How does one protein take hold of a surface that is partly oily and partly polar? Nonpolar side chains are favorable to bury, but only if the shapes match, and every polar group stripped of water needs a new partner. That is our problem with a DUF5615 family PIN-like protein from Cytophagales, possibly one domain of a longer chain.

Here is the target: MKLLLDANLSYRLVKKLSDTFPDCLHVTRTGLPVPADDSMIWQWAKRNDYLIVTNDDDFYNLANLFGFPPNVVLLRMGNQSSSGVV

And here is the starting binder, a nanobody of 126 residues: QVQLQESGGGLVQAGGSLRLSCAASGNVPTILYSGWYRQAPGKERELVASIVVIGITNYADSVKGRFTISRDNAKNTVYLQMNSLKPEDTAVYYCAAASRGFVTLGGDSEKEYNYWGQGTQVTVSS

The two are predicted to dock like this:
Amino acid sequence: MKLLLDANLSYRLVKKLSDTFPDCLHVTRTGLPVPADDSMIWQWAKRNDYLIVTNDDDFYNLANLFGFPPNVVLLRMGNQSSSGVV
Amino acid sequence: QVQLQESGGGLVQAGGSLRLSCAASGNVPTILYSGWYRQAPGKERELVASIVVIGITNYADSVKGRFTISRDNAKNTVYLQMNSLKPEDTAVYYCAAASRGFVTLGGDSEKEYNYWGQGTQVTVSS
């Protein structure tokens, strides 16, 4: 599975994901500007068939605006998710 | 094109254990999010456990410490290990999976799942 890891992920998580998923790529290794804005990352992931892994909920707005793909895993704290949806 | 098939259900004495399996077959896309739900007679279907593609898990409070969700990516199979079973765990257990969209850790929405299994009965006798 091709995972694109956003710059804000912890070192420990980046290492664990890289060990588990050999096609894992950190955003700083894409050739995009450092720093790259979220829309650049979105379009790069789409072109290259990557799944985005991120802490940044701004990708939620990009998903609503541009649709899928790419698919996104958001690592937000989950204990508040039940307040808005059942 | 994708079918989910549960197995491993059955009758077990209270305090016993069962291991449920959910095998995906057909042209299986990348699965982003998998979950186990259960429905007892006369009750609403409820989330039991979920696992996202990167390995993070979530559990209902009623099963924490007793149940474990896991997956084998090579076999496209998700498991639910159920230990210390109680009569209250008696239900039909369904597996579900999502292959697209925006997946939030700790989220629980049946609307996010686009594949469902047929269900397997678990009966826990006292």

Numbering runs sequentially along each chain and follows no antibody scheme. Every structure and every verdict on binding comes from computation, and none from measurement. Each candidate carries one substitution and is compared with the parent, the best design so far.

We begin with L105T in the binder's CDR3. We cannot say what the leucine touches, because the starting design has no reliable placement on the target. The result is a predicted gain, and this candidate becomes the parent. T105 makes a backbone-to-backbone hydrogen bond with target L74, packs against L75 and hydrogen-bonds to the backbone of R76. A smaller, polar residue with a taste for extended conformations probably helps the loop lie along the target's strand.

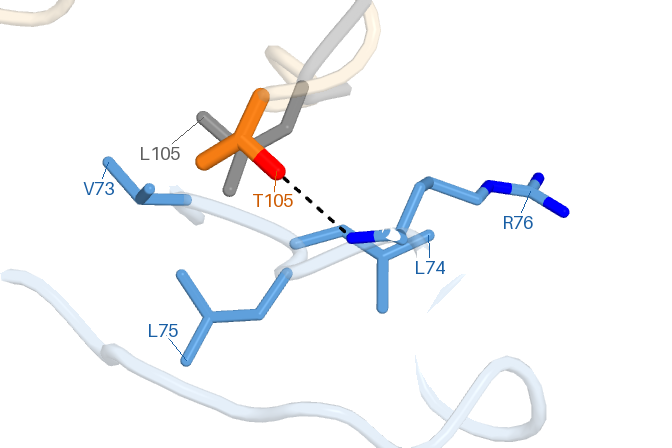
L105T beside target V73, L74, L75 and R76, with the old side chain gray, the new one orange and target residues blue. The close-ups each come from a single predicted structure, whose polar contacts are dashed; some don't hold up in repeat predictions, and the text doesn't count them.

T57K changes a CDR2 threonine that has no consistent contact with the target. Predicted affinity holds level, and we keep the parent. The lysine finds no lasting partner either, so its charge presumably stays in water.

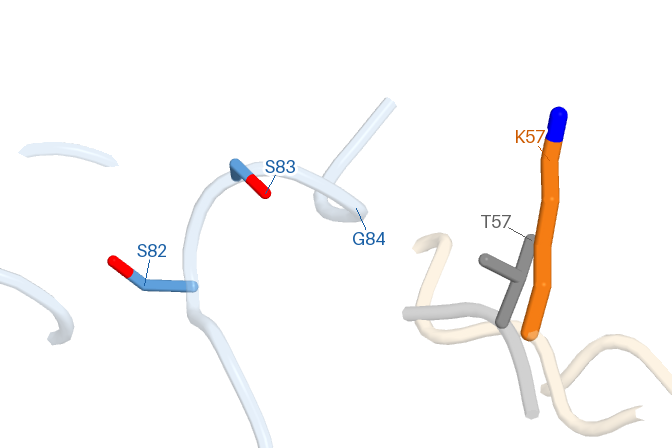
T57K near target S82, S83 and G84.

Now G101L, in CDR3, where the glycine's backbone hydrogen-bonds to target N71 and to the backbone of V72. This is a predicted loss. The candidate no longer settles into a credible pose, perhaps because such a close backbone approach leaves no room for a side chain.

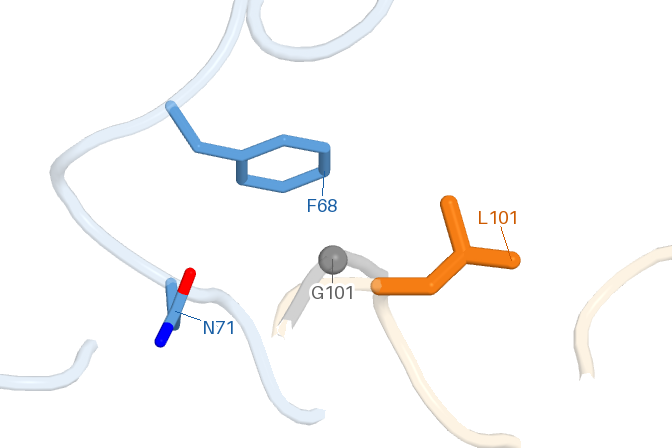
G101L with target F68 and N71.

Next door, F102I replaces a ring that lies against target F59, Y60, F68, V72 and L74. Predicted affinity rises sharply, and we have a new parent. Isoleucine keeps Y60, F68, V72 and L74 but gives up F59, while binder T104 loses its packing on target R76. Contacts alone do not explain the gain. Possibly the compact, beta-branched side chain fits this hydrophobic patch with less strain and favors a strand-like backbone.

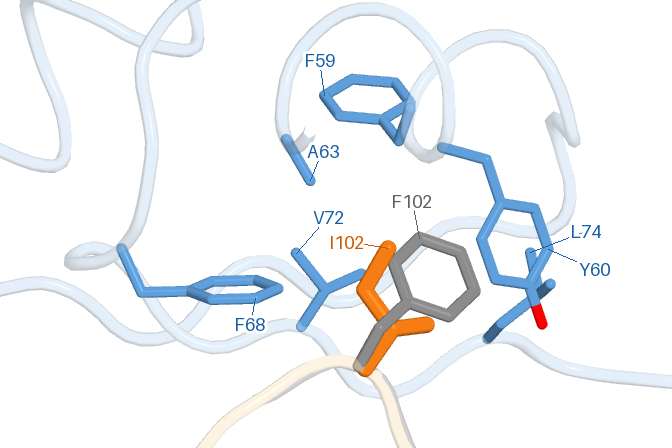
F102I among target F59, Y60, A63, F68, V72 and L74.

In CDR1 we try T30I, at a threonine that just grazes target M1. The prediction is essentially unchanged, so the parent stays. Isoleucine does pack against M1, but covering a chain terminus seems to be worth little.

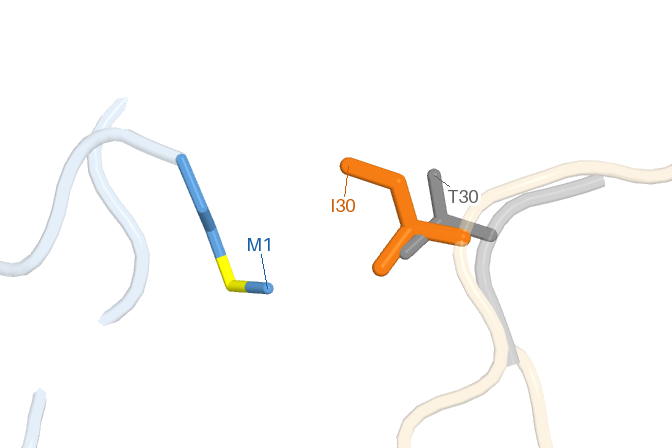
T30I beside target M1.

I54Q alters a CDR2 residue nestled against target L3, L17, F21 and V73, with its backbone hydrogen-bonded to that of V86. We get a large predicted loss. No dependable pose remains, and the likely reason is the cost of burying a polar amide among hydrophobic side chains that cannot satisfy it.

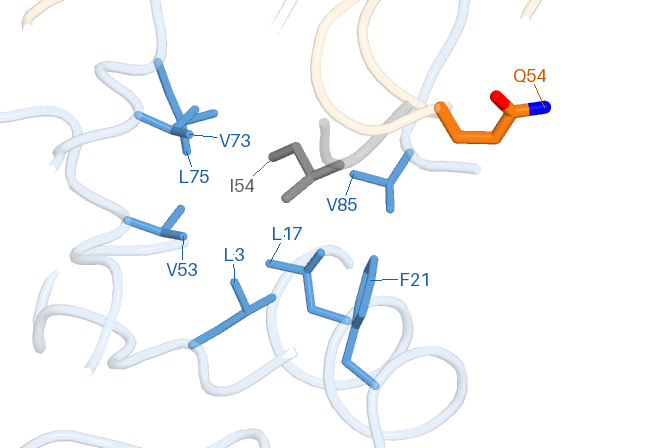
I54Q, with the variant laid onto the parent's pose, among target L3, L17, F21, V53, V73, L75 and V85.

Back in CDR3, I102A replaces the isoleucine that contacts target Y60, F68, V72 and L74. Predicted affinity falls steeply. Alanine reaches only Y60, presumably leaving the patch underfilled. So although isoleucine outdoes phenylalanine, simply being smaller is not enough.

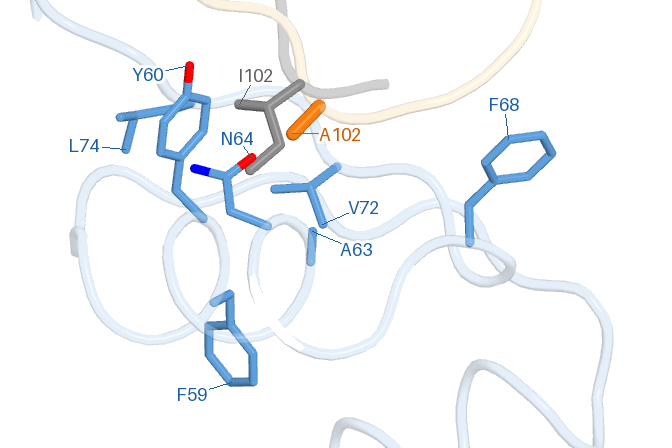
I102A with target F59, Y60, A63, N64, F68, V72 and L74.

S99G takes the side chain from a CDR3 serine that only brushes target N71. Here there is a predicted gain, and the substitution is carried forward. Glycine brushes N71 just as lightly, but binder Y113 now packs against target F68. The benefit may be indirect, with a freer backbone letting the loop settle better.

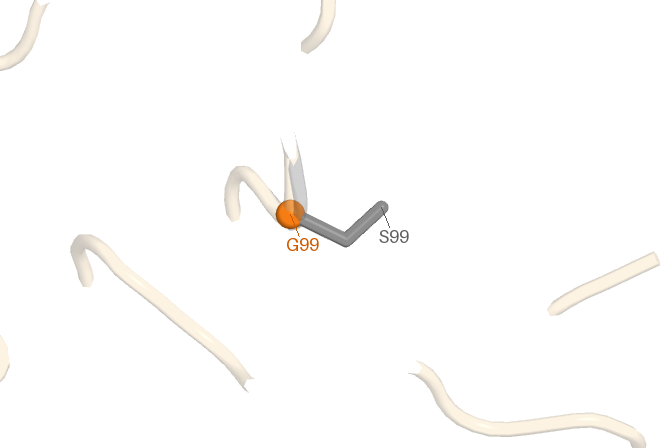
S99G, with no target residue near enough to draw.

Y33L concerns a CDR1 tyrosine with no regular partner on the target. The computed outcome is a tie, and the parent stands. Leucine also stays clear of the target. Binder I102 loses its packing on target L74, and binder Y113 its packing on F68, at no evident cost.

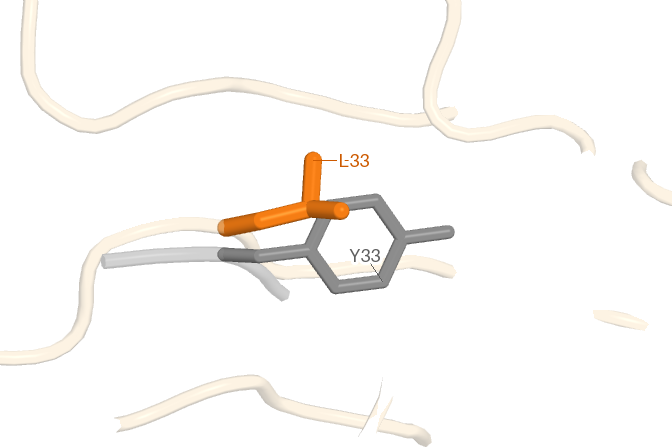
Y33L, with no target residue within drawing range.

With G101V we return to the glycine whose backbone bonds to target N71 and V72. The predicted loss is large. As with leucine, there is no trustworthy pose, which suggests that this position needs either glycine's tiny size or its unusual backbone freedom.

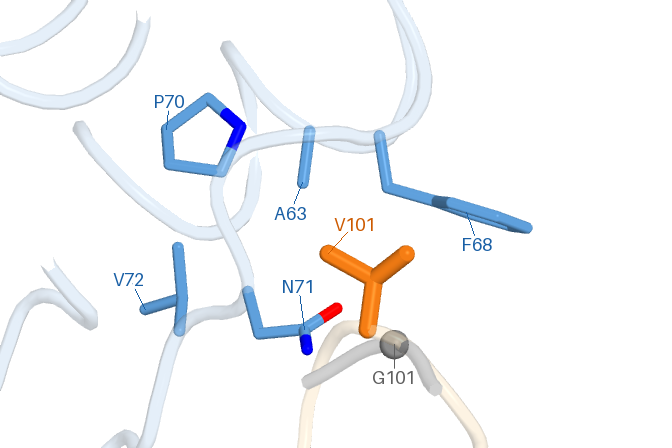
G101V with target A63, F68, P70, N71 and V72.

T104P changes a CDR3 threonine resting on target L74. Predicted affinity falls a long way. Proline packs against R76 instead, while binder V103 loses its packing on target V73 and binder Y113 leaves F68. Proline's ring restricts the backbone, and it probably distorts the stretch that pairs with the target's strand.

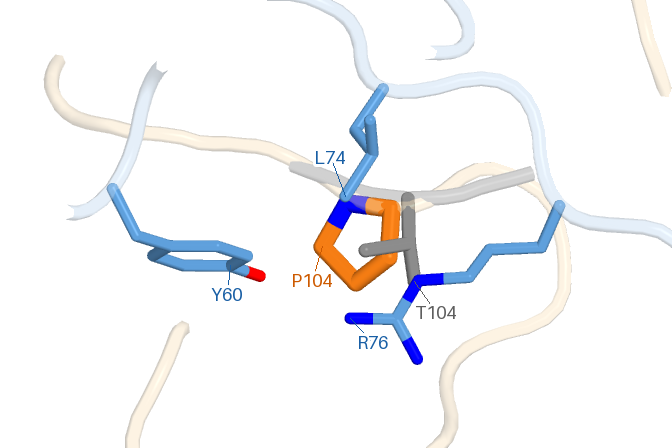
T104P with target Y60, L74 and R76.

Further along CDR3, Y113L replaces the tyrosine lying against target F68. Predicted affinity stays about where it was, and so does our parent. Leucine makes no steady contact, and the packing of binder L32 on target L51 and of binder I102 on L74 also goes. The tyrosine's contact appears dispensable, which cautions us against crediting it for the gain from S99G.

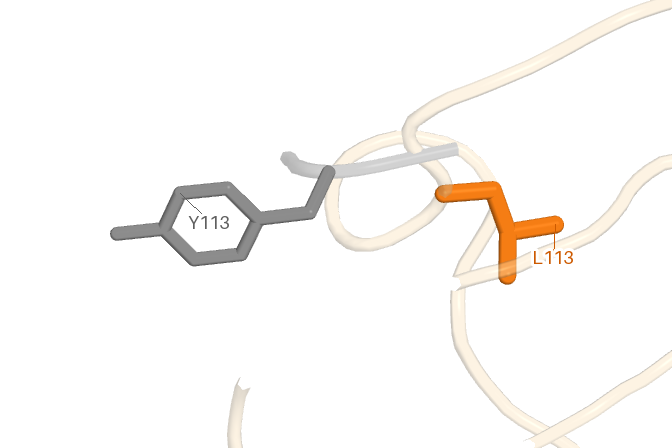
Y113L, with the old binder laid onto the new pose and no target residue close enough to draw.

T57A revisits CDR2, where the threonine in the current parent lightly touches target N79, S81 and S83. This time we see a predicted loss. Alanine has no stable contact, and binder Y113 comes off target F68. Since lysine was tolerated in an earlier parent, a polar residue may suit this spot, though such faint contacts are thin evidence.

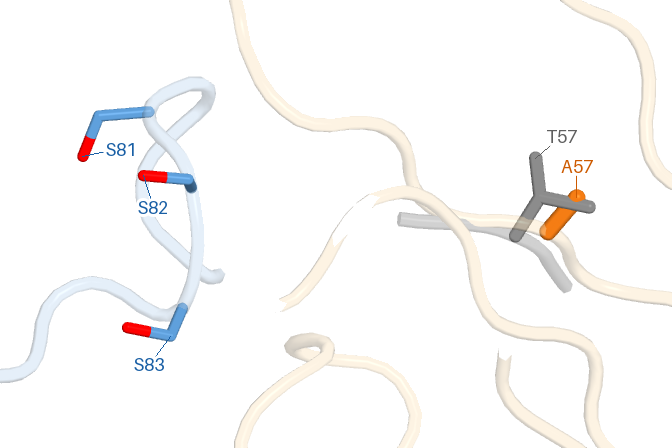
T57A near target S81, S82 and S83.

T30L changes the CDR1 threonine, which by now packs against target M1. Predicted affinity falls. Leucine still contacts M1, and binder Y113 loses target F68, but that also happens in candidates that tie, so the contacts leave the result unexplained. Threonine and isoleucine are both beta-branched, a shape this loop may prefer.

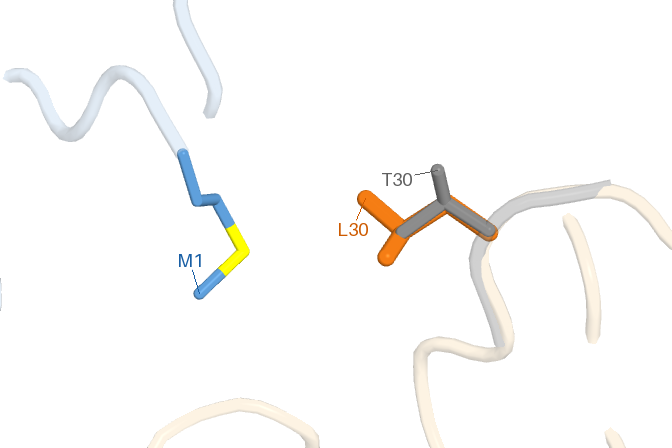
T30L beside target M1.

Consider V53M, at a binder CDR2 valine that skims target M1, F21, L51 and V73. The outcome is a heavy predicted loss. Methionine packs against M1, and binder V52 picks up target V73, but binder L32, I102 and Y113 lose their packing on L51, L74 and F68, respectively. The longer side chain may be nudging the binder out of its seat.

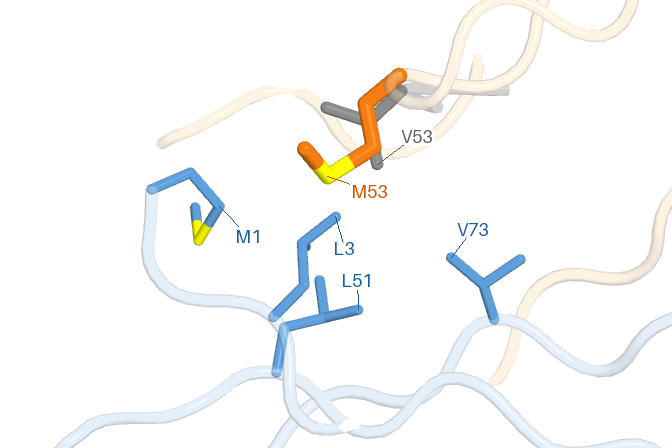
Binder V53M with target M1, L3, L51 and V73.

G106Y puts a ring on a CDR3 glycine in slight contact with target R76, M77, G78 and N79. Predicted affinity falls substantially. Tyrosine packs against R76 and N79, binder R100 gains a hydrogen bond to the backbone of target F68, and binder Y113 loses F68. The added contacts probably cannot repay the crowding, or the lost flexibility, beside this target loop.

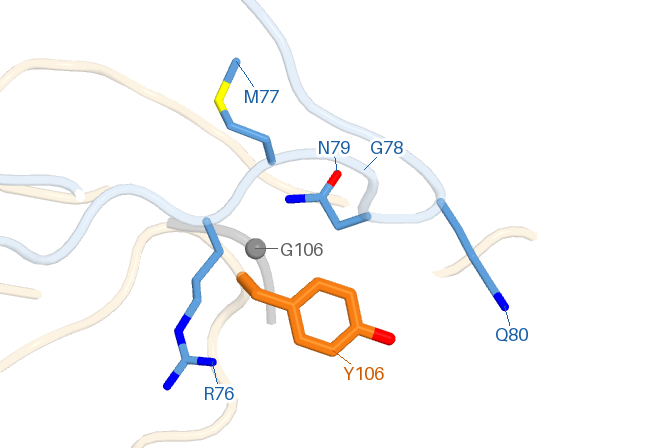
G106Y with target R76, M77, G78, N79 and Q80.

The best design overall therefore combines L105T, F102I and S99G, with a confidently modelled interface and a large predicted gain over the start.

Its sequence is: QVQLQESGGGLVQAGGSLRLSCAASGNVPTILYSGWYRQAPGKERELVASIVVIGITNYADSVKGRFTISRDNAKNTVYLQMNSLKPEDTAVYYCAAAGRGIVTTGGDSEKEYNYWGQGTQVTVSS

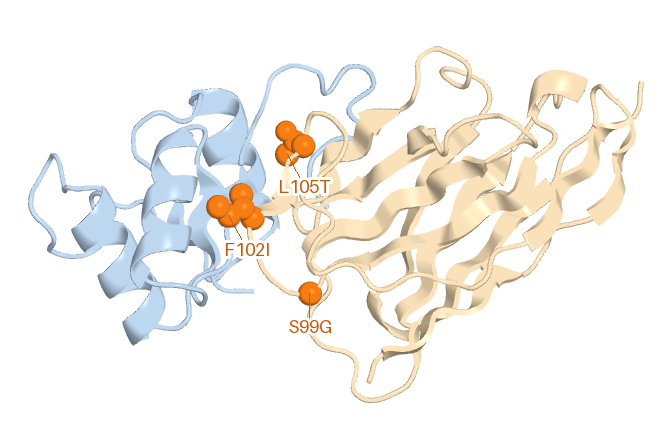
The whole final complex, with the target pale blue, the binder pale orange and the side chains that differ from the start as orange spheres.

So what does this target want? The predictions favor a CDR3 that runs alongside it like an extra strand, with binder G101, V103 and T105 making backbone hydrogen bonds to target V72 and L74. They favor glycine at 101, threonine over proline at 104, and threonine over leucine at 105. Glycines at 99 and 106 flank that stretch and do better than the alternatives tried.

They also favor well-fitted hydrophobic side chains in two places. Binder I102 covers target Y60, F68, V72 and L74, where isoleucine beats both a ring and a methyl group. Binder I54 sits against target L3, L17, F21, V53 and V73, with a compact valine preferred next to it at binder position 53. Around the rim, positions 33 and 113 accept leucine, while 30 and 57 gain nothing by leaving threonine.

What the predictions disfavor is a polar group at 54, too little bulk at 102, proline in the paired stretch, and added bulk at 53, 101 or 106, even when it brings new contacts.